Reading an antibody interface with adenylate kinase, mutant by mutant

The target is adenylate kinase from Burkholderiales: MTLFVSGVHAVGKTFVLGPVCKALRVRHATASQLIKEQRNLANWTVSRQVDDIEENQQALIAAVSRLADAEIPVVLDGHFVLRRGAGVHERIGVDTYVQLKIEGVLLLEAPTATVEERLRQRGDTTWTSSEIEAFSKMEREQAEHVCRQLNLPLVRLCTPTEFEVRDALTKLLRM

The starting binder is an antibody Fv with a heavy and a light chain: VH: QVQLVQSGAEVKKPGASVKVSCKAFGYNFTEYALHWVRQAPGQGLEWVGWIRPIDGKTNYAQKFQGRVTMTRDTSISTAYMELSRLRSDDTAVYYCARLASSNQEEAIWGQGTMVTVSS VL: DIQMTQSPSSVSASVGDRVTIACRASESVFDLLNWYQQRPGKAPQLLIYAATNLASGVPSRFSGSGSGTDFTLTINSLQPEDFATYYCQQHFSPPYTFGGGTKLEIK

This is the structural model for those sequences.
């Protein structure tokens, strides 16, 4: 089983998911971590015609497939929208999520001011309030589009406590 | 303009099969799952299953598992539900529908197809 | 399977009344609950999606509330056209079960 957890950068996703997934005895993995690990395997190869974004998607699909073969439940921490640069956003197509075989989505949200403050604390000054709002809206819209087309449950939590995240994931895992 | 149009009423004997069609108009057929819901005379709504047109994946209520088959033809924007080994308690109106969800504010129902199973 | 228990099974009320209909899920469905209206001889029509959101074209006298396991449909100032049967449906986990229905009769 693979569950997907998304939300705008600095929404608190990774901070909350680490302890929760440990308590639930499920694998928490970020998409970037799995991509990095997969691309470093000795037997990893792709066509020279594949661009870096497509290569990353192929690597992610391969990594998640390996975890599924090991029968390890995975909470995959990622995005539906890529930020390619300040104000430059790209939606990830539905086919990626078909191939990841995700079975449910948890979307974490927070007020724009909260996200902006957390980005500042991380030293990331490249985001404006308007860009945070735009990215958050696009992230929600793409999550809705993917879940609608694949008929997946989409659970949305705004500024959730650790308990609320654990409760939602427990229920999604029992589906 | 968005609508689902179903095939006409059917009268069947016990043990037969029925295949109901549902043609979609006015939207991109592969963007939404289609559900089948039935309603026996004077009774409530009963969910039968869904098909997602993008890849043909299906899910059936346990009660119908082994007797129902849902298919689609994306080239003509049409979904099908076939129910086999019919019994008198399968007598119902069968609806195809795009059902609402947290991220979909509209539901579209077909007009319904009456299937009568009588001995 | 998630059981959806709807109450009352029927209600009789006058034009202008406030009517409430309850729906209870056997386990949490979050806010993934819809309300449908079905007039005699017609296909159902969506009233409320995601527990609280009014569907397009639905009069503001209809409202939905609740989350988790307990949900309510409220009709404020009942109109003659509201004579129908009302169904809740969970859309969290298949089978996507319906409540048993509530038949609203106008005195």
């Amino acid at each position: 089983m693979t569950l997907f957890v998304s939300g705008v950068h600095a929404v608190g996703k990774t901070f909350v998911l680490g302890p929760v997934c440990k308590a639930l005895r499920v694998r928490h993995a970020t998409a970037s971590q799995l991509i990095k690990e997969q691309r470093n395997l000795a037997n990893w190869t792709v066509s020279r015609q594949v661009d870096d974004i497509e290569e990353n998607q192929q690597a992610l699909i391969a990594a998640v497939s390996r975890l599924a073969d090991a029968e390890i439940p995975v909470v995959l921490d990622g995005h539906f929208v890529l930020r390619r640069g300040a104000g430059v956003h790209e939606r990830i197509g539905v086919d990626t999520y078909v191939q990841l075989k995700i079975e449910g989505v948890l979307l974490l949200e927070a007020p724009t001011a909260t996200v902006e403050e957390r980005l500042r604390q991380r030293g990331d000054t490249t985001w404006t309030s308007s860009e945070i709002e735009a990215f958050s809206k696009m992230e929600r819209e793409q999550a809705e589009h993917v879940c609608r087309q694949l008929n997946l449950p989409l659970v949305r939590l705004c500024t959730p406590t650790e308990f609320e995240v654990r409760d939602a994931l427990t229920k999604l895992l029992r589906m | 303009q968005v609508q689902l149009v179903q095939s006409g009423a059917e009268v069947k004997k016990p043990g037969a099969s029925v295949k109901v069609s549902c043609k979609a108009f006015g939207y991109n057929f592969t963007e939404y799952a289609l559900h089948w819901v039935r309603q026996a005379p004077g009774q409530g709504l009963e969910w039968v299953g869904w098909i997602r047109p993008i890849d043909g994946k299906t899910n059936y209520a346990q009660k119908f598992q082994g007797r129902v088959t849902m298919t689609r033809d994306t080239s003509i924007s049409t979904a099908y539900m076939e129910l086999s080994r019919l019994r008198s308690d399968d007598t119902a109106v069968y609806y195809c529908a795009r059902l609402a969800s947290s991220n979909q504010e509209e539901a579209i129902w077909g007009q319904g197809t009456m299937v009568t199973v009588s001995s | 399977d998630i059981q959806m228990t709807q109450s009352p099974s029927s209600v009789s009320a006058s034009v202008g009344d406030r009517v409430t209909i309850a729906c209870r899920a056997s386990e949490s469905v979050f806010d993934l609950l819809n309300w449908y209206q079905q007039r005699p001889g017609k296909a159902p029509q969506l009233l409320i999606y995601a527990a609280t959101n009014l569907a397009s074209g639905v009069p503001s006298r209809f409202s939905g509330s609740g989350s988790g396991t307990d949900f309510t449909l409220t009709i404020n100032s009942l109109q003659p056209e509201d004579f129908a049967t009302y169904y809740c449906q969970q859309h969290f986990s298949p089978p996507y079960t319906f409540g048993g229905g509530t038949k609203l009769e106008i005195k």

The site centres on a helical stretch of the target from Glu144 to Leu150, a loop from Asn151 to Pro153, and a strand carrying Leu154 and Val155. Nearby lie the helical residues Ala168, Lys171 and Leu172, followed by Met175. The heavy chain faces the first helix and Asn151, while the light chain covers the more hydrophobic surface from Pro153 onward.

All structures and binding outcomes here come from computed models of the complex, and none is measured. Residues are numbered sequentially along each chain, not by an antibody scheme. Each mutant is compared with the parent sequence, meaning the best design up to that point.

Problem: Which is predicted to bind more tightly, heavy Tyr32Pro + Arg52Asn or the parent sequence?

Solution: The parent sequence, by far. Its heavy Tyr32, in CDR-H1, rests against target Arg148, while heavy Arg52, in CDR-H2, touches target Leu150 and hydrogen-bonds to its backbone. The mutant cannot be placed reliably on the target, and the blame cannot be divided between the two substitutions.

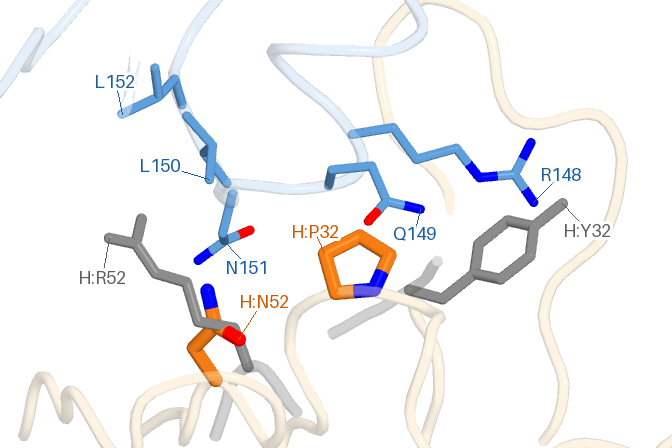
Heavy Tyr32Pro + Arg52Asn near target Arg148 to Leu152, with old side chains in gray, new ones in orange and target residues in blue. In every panel, a dashed line is a polar contact in that particular model; the description keeps to bonds found in a majority of the models.

Problem: Does heavy Tyr32Gly make this a weaker binder in the prediction?

Solution: Yes, much weaker, with no trustworthy binding pose. Glycine removes the ring that lies against target Arg148 and adds backbone flexibility. Aromatic rings pair well with arginine's flat guanidinium group, so lost packing is a plausible cause, as is a looser CDR-H1.

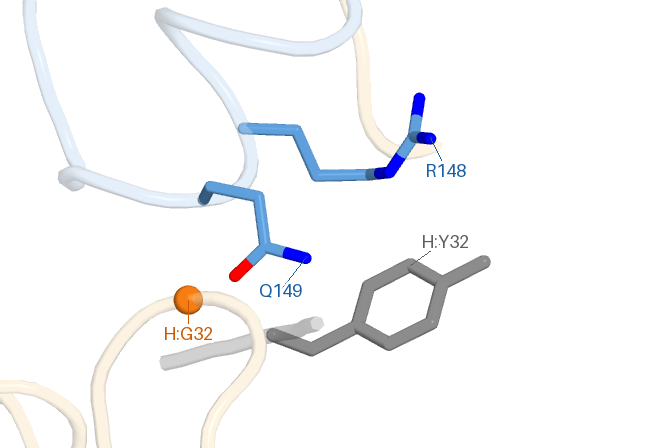
Heavy Tyr32Gly beside target Arg148 and Gln149.

Problem: True or false: heavy Glu31His is expected to cost some binding.

Solution: False; predicted binding is about the same, and the parent sequence stays. Heavy Glu31, in CDR-H1, only grazes target His145, Arg148 and Gln149, and histidine grazes the last two. Heavy Asn103 gains contact with target Leu154, to no evident benefit. The negative charge at this edge seems dispensable.

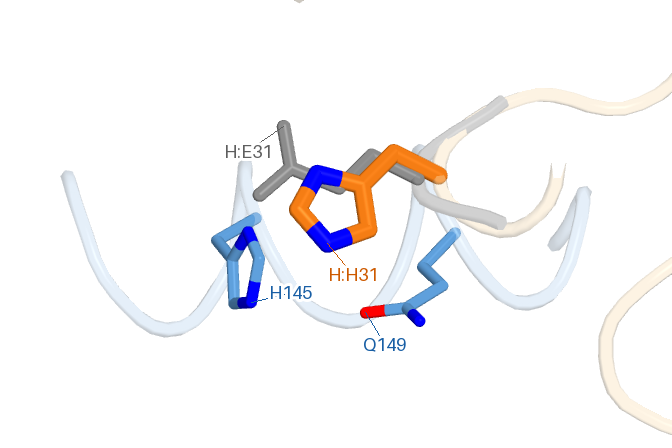
Heavy Glu31His beside target His145 and Gln149.

Problem: What is the verdict on heavy Arg52Trp: a help, a hindrance, or neither for modelled binding?

Solution: A large hindrance. Arginine reaches the backbone of target Leu150 with a hydrogen-bond donor on a long, flexible arm. Tryptophan is rigid and bulky, and probably cannot reproduce that geometry, though the mutant's placement is too uncertain to show what it does.

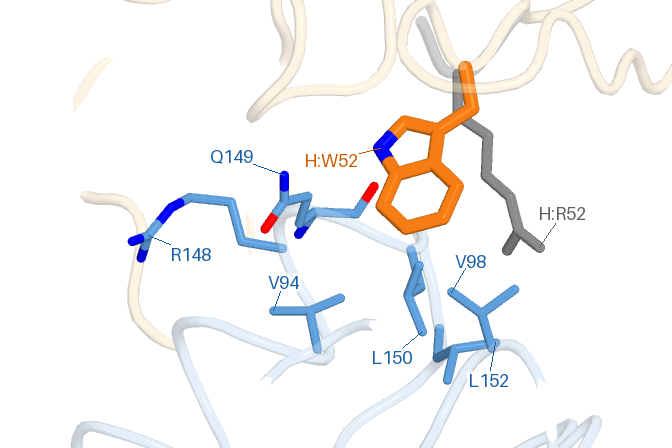
Heavy Arg52Trp laid onto the parent's pose, near target Val94, Val98 and Leu150.

Problem: Classify the effect of heavy Ile54Thr on predicted affinity: enhancing, neutral or detrimental?

Solution: Strongly detrimental. Heavy Ile54, in CDR-H2, leans on target Gln149, and with threonine the model finds no convincing fit. Glutamine has nonpolar carbons beneath its polar tip, and a larger hydrophobic side chain may cover them better than a small polar one.

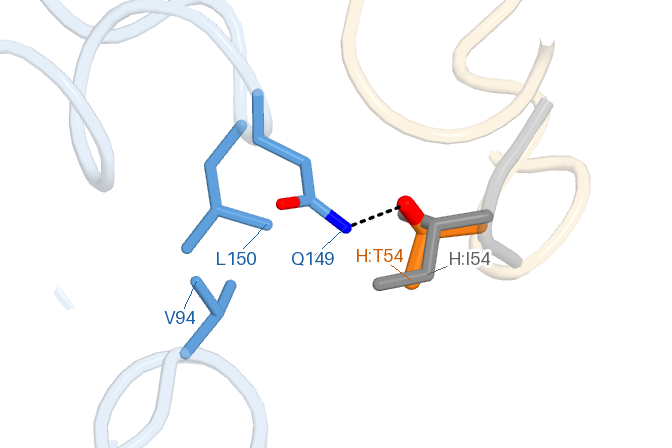
Heavy Ile54Thr with target Val94, Gln149 and Leu150.

Problem: Compare heavy Thr30Gly + light Phe92Leu with the parent sequence: which has the tighter computed binding?

Solution: The parent sequence does. Heavy position 30 keeps its hydrogen bond to target Gln149, since that bond uses the binder's backbone. In CDR-L3, light Phe92 spans target Pro153, Lys171, Leu172 and Met175, whereas leucine holds only Lys171. Light Ser28 also loses its contact with that lysine.

A new salt bridge from light Glu27 to target Arg174 and new packing of heavy Ile54 on target Leu150 do not compensate. The missing ring is a plausible cause, but the pair does not separate it from the glycine.

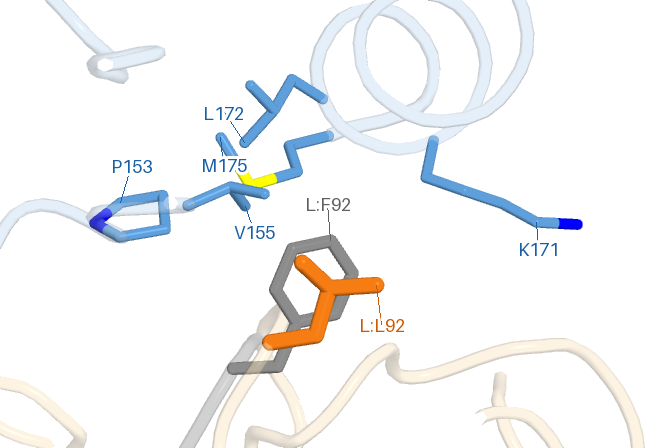
Light Phe92Leu among target Pro153, Val155, Lys171, Leu172 and Met175.

Problem: Is heavy Ser101Asn + light Ser28Thr predicted to be a weaker binder?

Solution: Not weaker; stronger, in fact, and it becomes the parent sequence. Heavy Ser101, in CDR-H3, has no consistent target contact, but the longer asparagine reaches target Arg148. Light Thr28, in CDR-L1, touches target Lys171 as serine did.

Elsewhere, heavy Asn103 trades its hydrogen bond with the backbone of target Glu144 for one with the side chain, and light Leu32 meets target Pro153. The added contacts may explain the gain, which belongs to the two substitutions jointly.

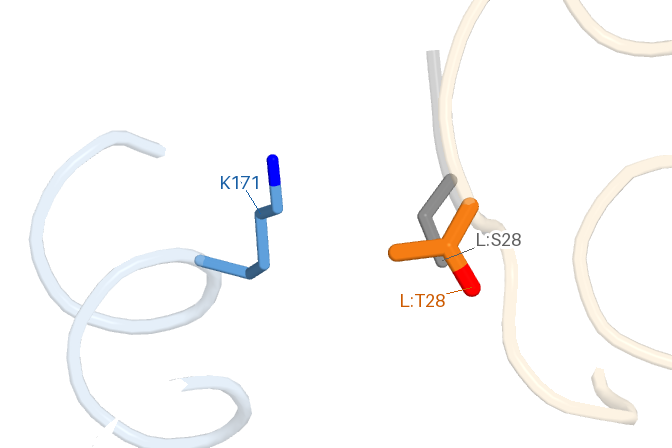
Light Ser28Thr beside target Lys171.

Problem: True or false: heavy Ala33Val + Trp50Gln loses binding in the model.

Solution: True, and the predicted loss is large. Heavy Ala33, in CDR-H1, and Trp50, in CDR-H2, both sit against target Asn151, and the mutant has no dependable docked arrangement. Valine may crowd the target loop, glutamine may fail to replace a broad aromatic surface, or both.

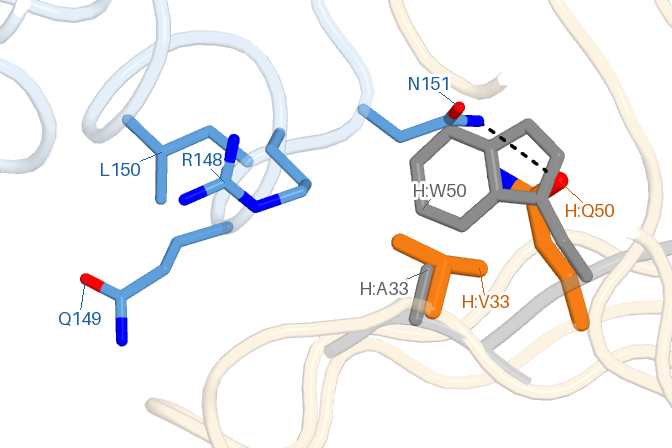
Heavy Ala33Val + Trp50Gln near target Arg148 to Asn151.

Problem: Is heavy Ser102Val a help, a hindrance, or neither for predicted binding?

Solution: A help, and it is carried forward. Serine at this CDR-H3 position merely brushes target Leu154, while valine packs against both Leu154 and Glu144. Its branched, nonpolar side chain appears to suit the space between the target's helix and strand. Next door, heavy Asn101 exchanges its packing on target Arg148 for a hydrogen bond to target Asn151.

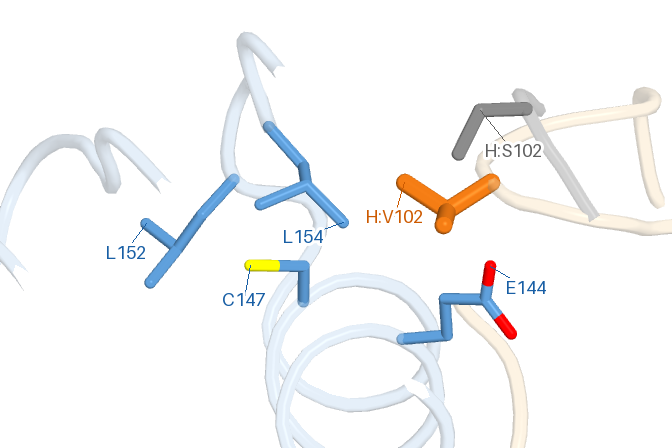
Heavy Ser102Val with target Glu144, Cys147, Leu152 and Leu154.

Problem: Is heavy Tyr32Trp + Val102Ala enhancing, neutral or detrimental for computed affinity?

Solution: Detrimental, by a wide margin. Tryptophan still lies against target Arg148, but alanine hardly reaches target Glu144 and Leu154. That agrees with a need for bulk at heavy position 102, where serine also falls short of valine. A cost from the larger ring at heavy position 32 cannot be excluded.

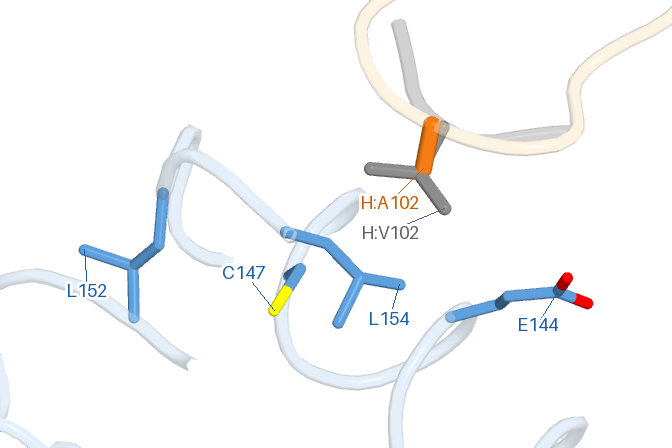
Heavy Val102Ala with target Glu144, Cys147, Leu152 and Leu154.

Problem: Which is expected to hold the target more tightly, light Ala55Gly or the parent sequence?

Solution: Neither; they look equivalent, so alanine stays. This CDR-L2 position makes no lasting contact with the target in either form, which is probably why removing a methyl group matters so little.

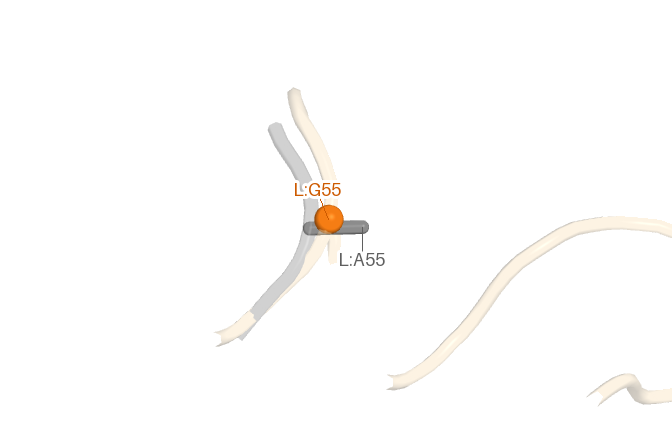
Light Ala55Gly, with no target residue close enough to draw.

Problem: Does heavy Ala33Asp weaken the modelled binding?

Solution: Yes, severely. Alanine fits against target Asn151, whereas the aspartate mutant yields no credible pose. A larger, charged group may be hard to accommodate where the chains meet closely. The earlier valine mutant is consistent with limited room, although it also changes heavy Trp50.

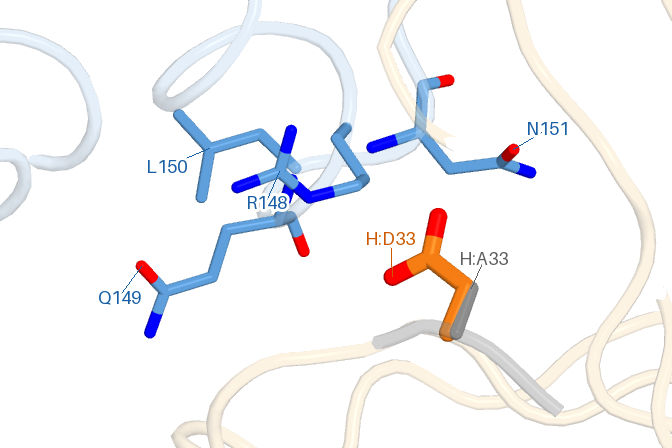
Heavy Ala33Asp laid onto the parent's pose, near target Arg148 to Asn151.

Problem: True or false: light Pro94Asn costs the antibody some predicted binding.

Solution: False; it gains predicted binding and joins the parent sequence. Neither residue at this CDR-L3 position steadily touches the target, so direct contacts do not explain the result. Nearby light Phe92 does gain contact with target Val155. Perhaps replacing the constrained proline lets the loop present that ring better.

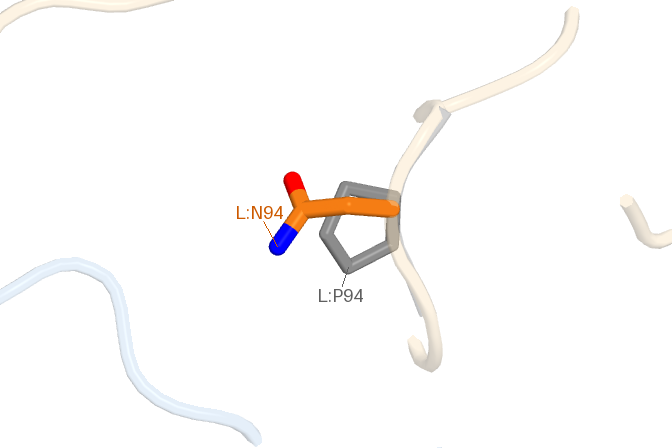
Light Pro94Asn, with no target residue near enough to be shown.

Problem: How does heavy Glu31Lys + Arg52Lys affect expected binding: help, hindrance or neither?

Solution: A major hindrance, and the parent sequence stands. In the parent, heavy Glu31 skims target Arg148 and Gln149, and heavy Arg52 bonds to the backbone of target Leu150. The mutant's position on the target is uncertain. Lysine keeps arginine's charge but lacks its forked set of donors, which may matter here. A lysine at heavy position 31 could also repel target Arg148, so the cause remains open.

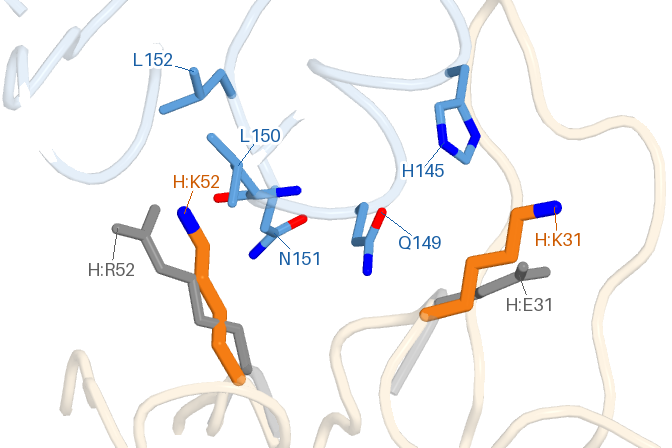
Heavy Glu31Lys + Arg52Lys laid onto the parent's pose, near target His145 and Gln149 to Leu152.

The best design of the series carries heavy Ser101Asn + Ser102Val and light Ser28Thr + Pro94Asn. Its interface is modelled with confidence, and its predicted binding is far better than the start's.

Its sequence is: VH: QVQLVQSGAEVKKPGASVKVSCKAFGYNFTEYALHWVRQAPGQGLEWVGWIRPIDGKTNYAQKFQGRVTMTRDTSISTAYMELSRLRSDDTAVYYCARLANVNQEEAIWGQGTMVTVSS VL: DIQMTQSPSSVSASVGDRVTIACRASETVFDLLNWYQQRPGKAPQLLIYAATNLASGVPSRFSGSGSGTDFTLTINSLQPEDFATYYCQQHFSNPYTFGGGTKLEIK

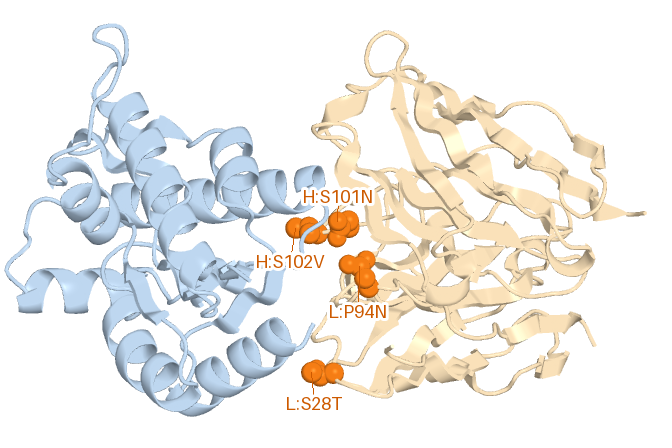
The whole final complex, with the target in pale blue, the binder in pale orange and side chains that differ from the start as orange spheres.

Around target Arg148 to Asn151, the predictions favor an aromatic heavy Tyr32, a small Ala33, a hydrophobic Ile54, and Arg52 bonding to the target backbone. Heavy Trp50 belongs to the same cluster, though it is changed only in a pair. In CDR-H3, they favor a branched, nonpolar Val102 against target Glu144, Cys147, Arg148 and Leu154, flanked by heavy Asn101 and Asn103, which hydrogen-bond to target Asn151 and Glu144 respectively.

On the light chain, the favored design spreads the rings of Phe30 and Phe92 over the surface around target Val155 and Lys171, with asparagine preferred to proline at light position 94. Histidine at heavy position 31 and glycine at light position 55 make little difference. The predictions argue against stripping the ring from heavy position 32, putting an acid at 33, replacing the arginine at 52, or settling for a small polar side chain at 54 or 102.